Our target is a bacterial protein annotated as a coenzyme Q-binding protein COQ10 START domain-containing protein, and the stretch used here may be one domain of it. The binder is a 79-residue minibinder. Structures and verdicts alike are computed, so every gain, loss or tie in binding below is a prediction and not a measurement.

Target sequence: MPQVHKSVLIWYSPQEMYDLVTDVAAYPQFLPWCGGASVQSEDGDTVRASVTIDFKGIRQSFTTQNTNVPGQEVRMRLVDGPFSALHGRWVFNPLADGKACKVEFLLDYKFSNFLVEKVIGPVFNHIASSFVDAFVQRAKQVYGPR
Starting binder: DEEEFLEYLRELLEDYLRTDSEDFELAMLALARYVARRRRASGDSEELYFVVSAEDEDGRRRTLRVYIDEDGDVYLYFD

Look first at how the starting design sits. Its second helix lies over a nonpolar patch of the target. The binder's L29 is at the center, touching the target's L9, I10, W11, L95 and A100, while E25 pairs its negative charge with the target's K102. From the first helix, Y16 hydrogen-bonds to K102 as well. The binder's last strand runs beside a target strand: V74 and L76 make backbone hydrogen bonds to the target's L9 and S7. Nearby, D71 and D73 form salt bridges with the target's K140. Each round swaps one or two residues in the best design so far, which we call the baseline.

The first round pairs E25→S in helix 2 with L76→W in the last strand. The double variant should bind the target less tightly than the baseline, which stays as it is. S25 keeps contact with the target's L95 but loses L9 and the salt bridge with K102. W76 keeps its backbone bond to S7 and touches more of the target than leucine did. The lost charge pair is a plausible cause, though the two swaps aren't separated.

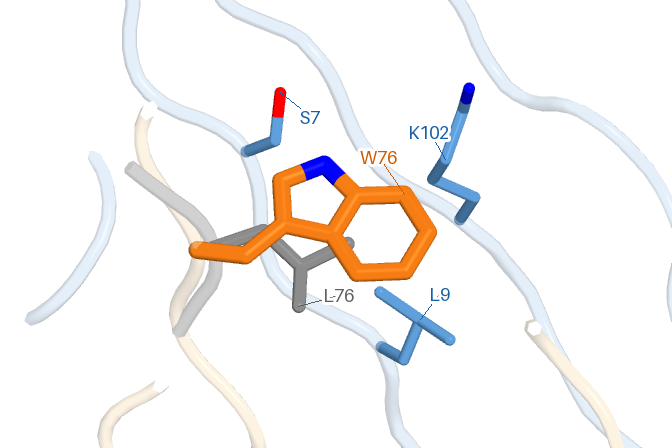
Close-up of L76→W, with the old side chain gray, the new one orange and the target's S7, L9 and K102 blue. These views use one predicted model apiece and draw its polar contacts as dashes; the discussion ignores those that don't recur across predictions.

Next comes V74→P, in the last strand. Binding outlook: likely negative, so the baseline stands. P74 still meets the target's L9 through both backbone and side chain. Elsewhere the binder's L29 loses its backbone bond to W11, while R33 gains a hydrogen bond to the backbone of the target's R146 and D69 gains a salt bridge with K140. Gains and losses are mixed, and they don't explain the drop.

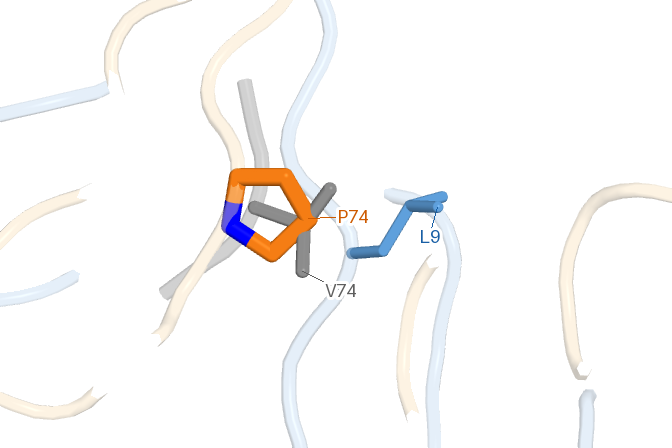
Close-up of V74→P beside the target's L9.

The next swap is Y77→F, in the same strand. This variant is likely to bind the target less avidly than the baseline, and it is not carried forward. Y77 rests against the target's K6; F77 turns up against V8, D133 and V136 instead. More neighbors, yet a worse prediction. The swap removes only a hydroxyl, so the loss of that polar group may be what counts.

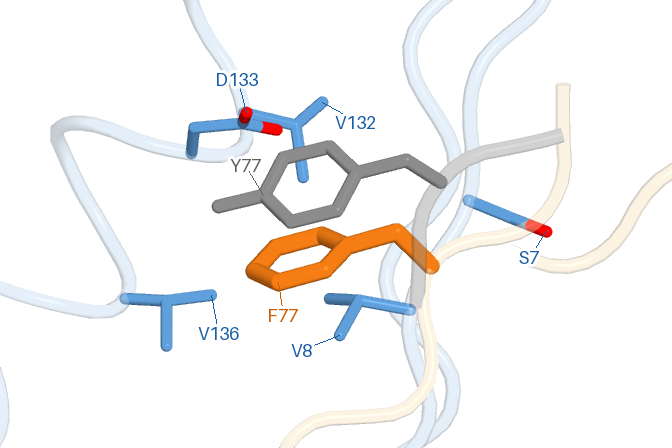
Close-up of Y77→F, the old binder laid onto the new pose, with the target's S7, V8, V132, D133 and V136.

Now two neighbors change together: V74→W and Y75→F. The pair should bind the target far less tightly than the baseline, which we keep. W74 retains valine's contacts with the target's L9, and F75 keeps V8 while adding D133 and V136. Nothing in those local contacts accounts for so large a drop. Tryptophan's much greater bulk may be hard to accommodate, but the round can't tell us which swap does the harm.

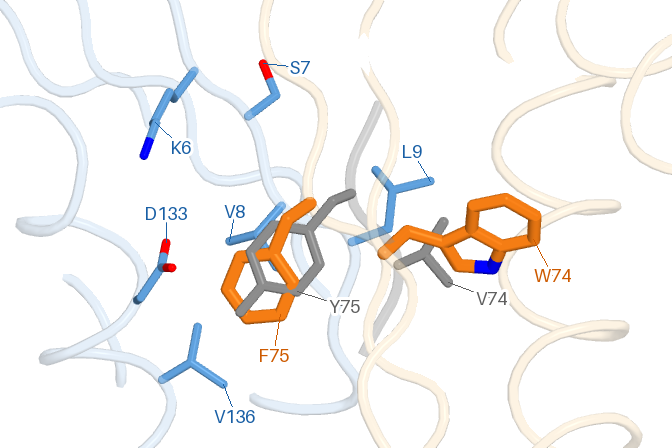
Close-up of V74→W and Y75→F, with the target's K6, S7, V8, L9, D133 and V136.

This round is D71→N, in the loop before the last strand. Binding outlook: likely negative, and the baseline is unchanged. D71 forms a salt bridge with the target's K140. N71 is nearly the same size but carries no charge, and it keeps only a marginal contact there. The likely reason is the lost charge pair.

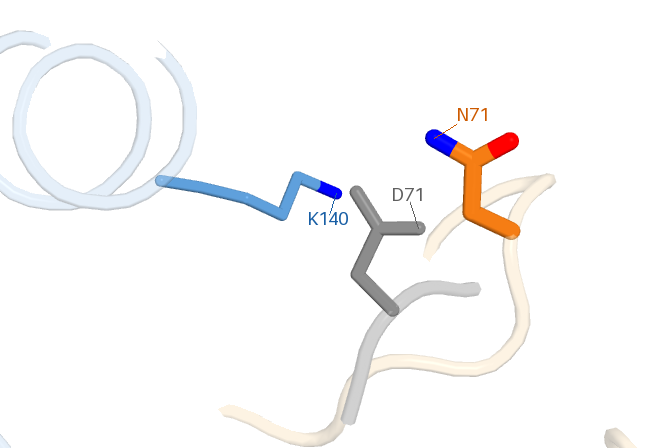
Close-up of D71→N, the old binder laid onto the new pose, with the target's K140.

Over to helix 1, for Y16→D. The variant is likely to bind the target far less avidly than the baseline, so we drop it. Y16 hydrogen-bonds to the target's K102. An acid might look like a good partner for a lysine, but D16 finds no lasting contact, perhaps because it is so much shorter. The whole pose moves too: the binder's D73 leaves I10 and V136, and L76 takes over from V74 as the backbone partner of the target's L9.

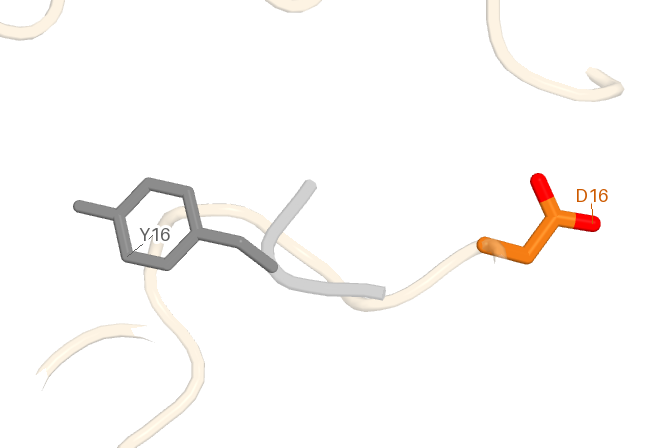
Close-up of Y16→D, the old binder laid onto the new pose, with no target residue close enough to be drawn.

The next pair is L29→R in helix 2 and L76→I in the last strand. Together they should bind far less tightly than the baseline, which stays. In the baseline, L29 sits among the target's L9, I10, W11, L95 and A100, and L76 lies against L9. The variant gives no reliable predicted complex, so there are no new contacts to read. A positive charge in a mostly nonpolar patch is a reasonable suspect, but L76→I came along with it.

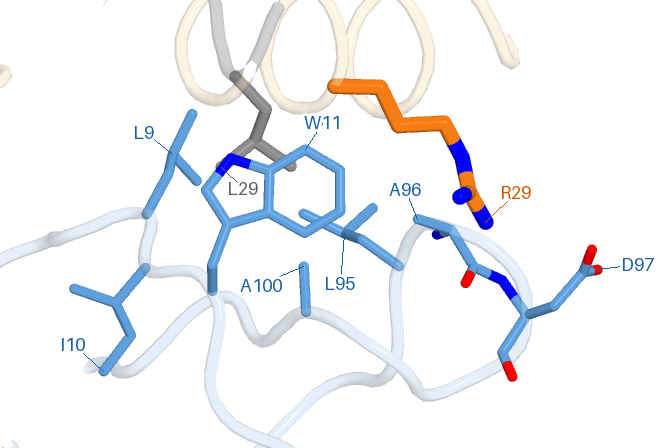
Close-up of L29→R, the variant laid onto the earlier design's pose, with the target's L9, I10, W11, L95, A96, D97 and A100.

The swap this time is A30→R, in helix 2. Binding outlook: likely positive, and this variant becomes the new baseline. A30 has no steady target contact; R30 reaches the target's W11. The binder's R33 and D69 also gain their links to R146 and K140, but the losing V74→P variant gained those too. What sets this round apart is the long, charged side chain against an aromatic ring, a pairing that is often favorable. It seems to outweigh some lost L29 contacts.

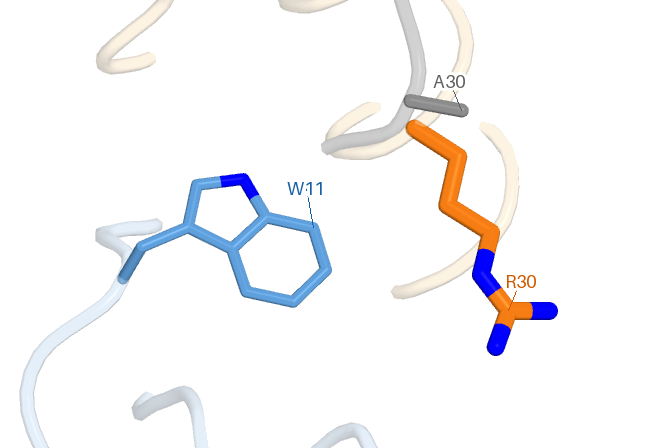
Close-up of A30→R beside the target's W11.

With R30 in place, the next round is E25→D. It is likely to bind the target less avidly than the baseline, so E25 remains. D25 keeps the salt bridge with the target's K102 and the contact with L9, and even adds L95. The contacts don't explain the loss. Aspartate has the same charge on a shorter side chain, so length may matter here.

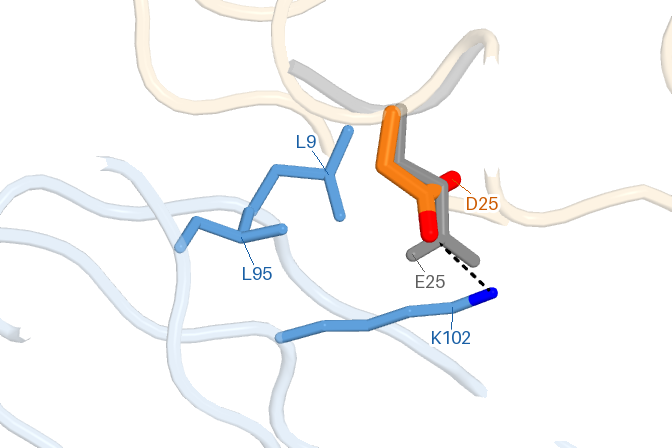
Close-up of E25→D, with the target's L9, L95 and K102.

Two helix 2 residues change next: L29→P and R33→G. The variant should bind the target far less tightly than the baseline, and we set it aside. L29 touches the target's L9, I10 and W11; R33 touches W11 and hydrogen-bonds to the backbone of R146. Again no dependable complex is predicted. Glycine has no side chain to replace what R33 does, and proline is a smaller stand-in for leucine, but the blame can't be divided.

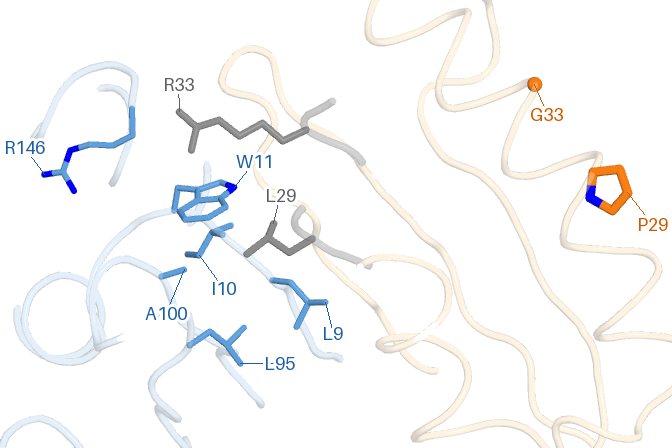
Close-up of L29→P and R33→G, the variant laid onto the earlier design's pose, with the target's L9, I10, W11, L95, A100 and R146.

Now R40→L, near the end of helix 2, goes in with E46→R, in the loop after it. Binding outlook: likely positive, and the pair joins A30→R in a new baseline. Neither position has a steady target contact before or after. What changes is the pose. The binder's D73 leaves the target's I10 for P145 and R146, hydrogen-bonding to the backbone of R146, while V74 lets go of L9. Why this helps is not clear from the contacts, and neither swap can claim the credit.

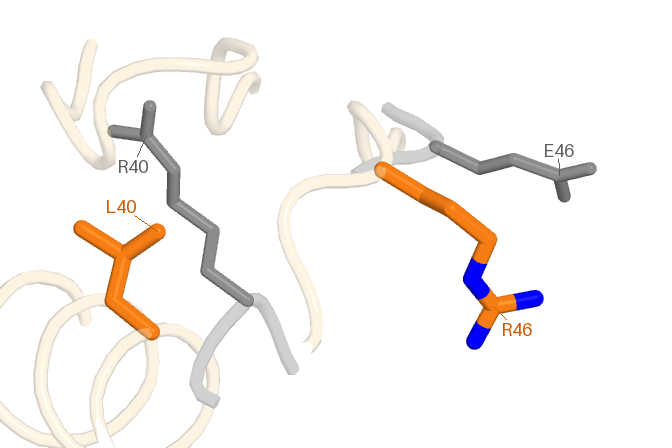
Close-up of R40→L and E46→R, with no target residue close enough to be drawn.

The next round joins E11→R in helix 1 to D73→Q in the last strand. The variant is likely to bind the target about as well as the baseline, which we leave unchanged. Position 11 has no steady contact either way. Q73 gives up the salt bridge with the target's K140 and the contact with P145, but it gains Y12 and keeps its hydrogen bond to the backbone of R146. That retained polar contact may help to offset the lost charge.

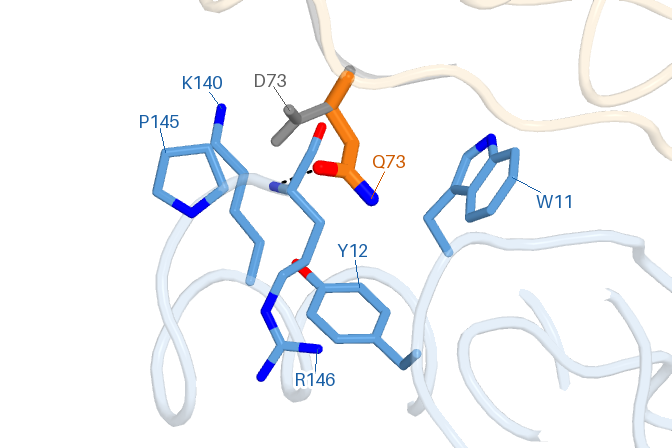
Close-up of D73→Q, with the target's W11, Y12, K140, P145 and R146.

Further along the strand we try F78→L. This variant should bind the target far less tightly than the baseline, so F78 stays. In the baseline, F78 makes a backbone hydrogen bond to the target's S7 and rests on L9. L78 has neither, the pose shifts, and R30 loses W11. Leucine is smaller and not aromatic, which may leave too little to hold the strand's end in place.

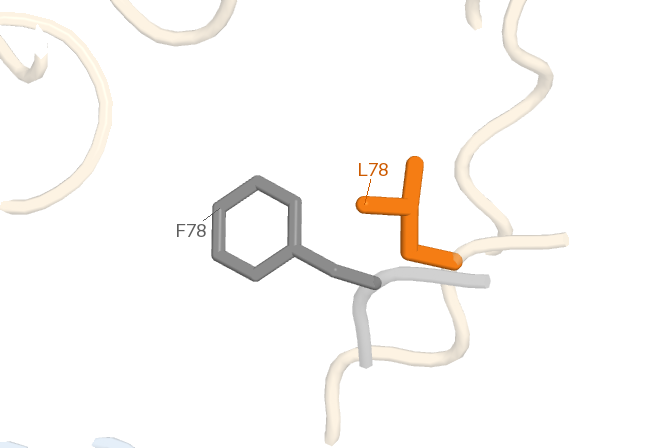
Close-up of F78→L, the old binder laid onto the new pose, with no target residue close enough to be drawn.

The same position returns as F78→Y, together with D73→Q. Binding outlook: likely negative, and the baseline holds. Q73 makes the contacts seen before. Y78 keeps S7 and L9 and adds a hydrogen bond to the target's K102, but Y16 loses its own bond to K102 and D79 loses its salt bridge with K6. The extra hydroxyl may simply compete for K102. Since D73→Q was also part of a tie, F78→Y is the likelier culprit.

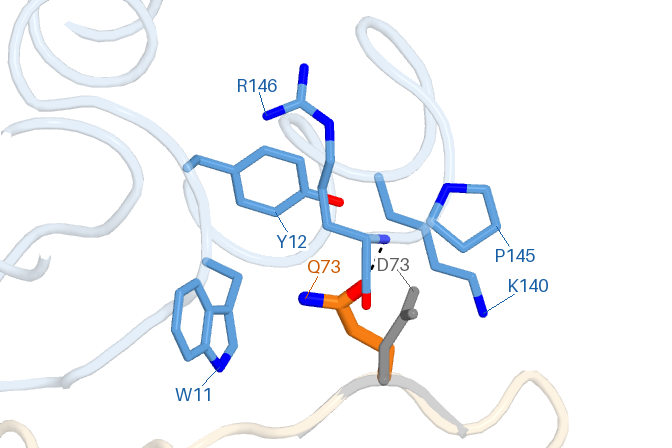
Close-up of D73→Q, with the target's W11, Y12, K140, P145 and R146.

D73→Q now goes in alone. It is likely to bind the target about as well as the baseline, which is kept. The contacts repeat: K140 and P145 are lost, Y12 is gained, and the link to the backbone of R146 survives. So the position appears to tolerate a neutral polar side chain.

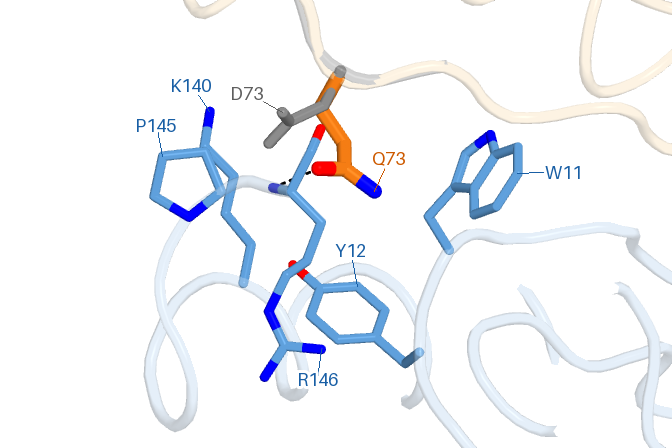
Close-up of D73→Q on its own, with the target's W11, Y12, K140, P145 and R146.

Next, D73→Q is combined with Y77→F. The double variant should bind the target less tightly than the baseline, and it goes no further. The pose shifts: Q73 now bonds to the backbone of the target's W11, F77 moves from V8 and D133 to K6, and F78 loses S7 and L9. With D73→Q neutral alone, suspicion falls on Y77→F, and the missing hydroxyl is again the simplest explanation.

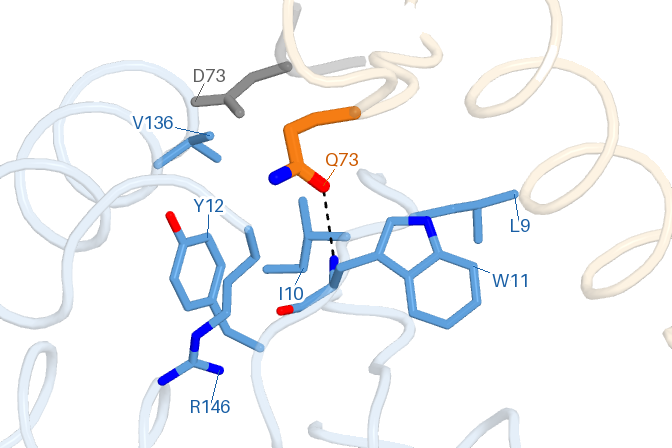
Close-up of D73→Q, the old binder laid onto the new pose, with the target's L9, I10, W11, Y12, V136 and R146.

The next swap is R33→L, in helix 2. Binding outlook: strongly negative, so the baseline is untouched. L33 still touches the target's W11 but can't make arginine's hydrogen bond to the backbone of R146. Losing that polar, charged group is the probable reason.

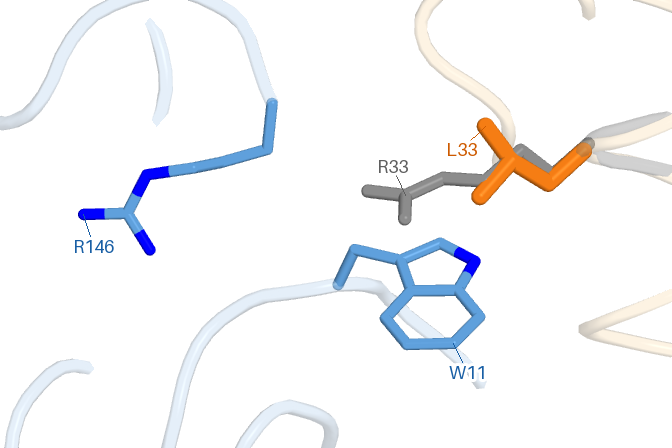
Close-up of R33→L, with the target's W11 and R146.

That was the last round. The best design is the baseline carrying A30→R, R40→L and E46→R, and it is predicted to bind far better than the start.

Final binder: DEEEFLEYLRELLEDYLRTDSEDFELAMLRLARYVARRRLASGDSRELYFVVSAEDEDGRRRTLRVYIDEDGDVYLYFD

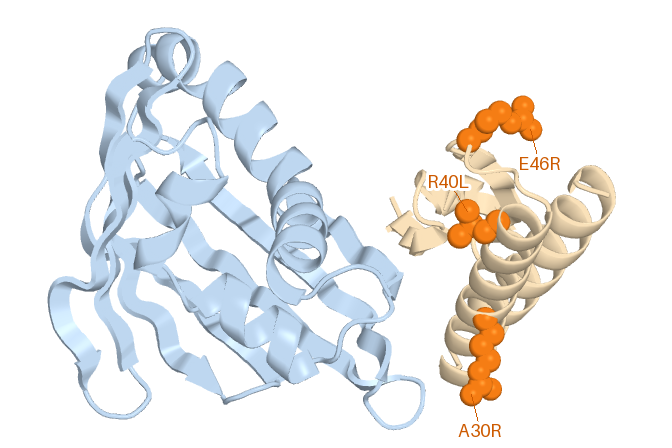
The whole final complex, target pale blue and binder pale orange, with the side chains that differ from the start as orange spheres.

What does this target want from a binder? On helix 2, the predictions favor arginine at 30 and 33, both against the target's W11, with R33 also holding the backbone of R146. They favor glutamate at 25 to face K102, since even aspartate does worse. L29 sits on the nonpolar patch, and leucine looks best kept there, although both of its replacements were tested alongside another swap. On helix 1, tyrosine suits position 16, where it reaches K102.

In the loop and last strand, D71 should keep its negative charge for K140, while D73 can become glutamine at little predicted cost. Y77 should keep its hydroxyl. F78 should stay a phenylalanine: leucine does far worse, and tyrosine probably does worse too. V74 is best left alone, as proline loses there and tryptophan sits in a losing pair. L76 was changed only in company, so its own preference stays open.

Avoid removing charges that face the target's lysines, and don't judge a swap by how many neighbors it gains: several losing variants gained some. Residues away from the interface can matter too, as R40→L with E46→R suggests, even when the contacts can't say why.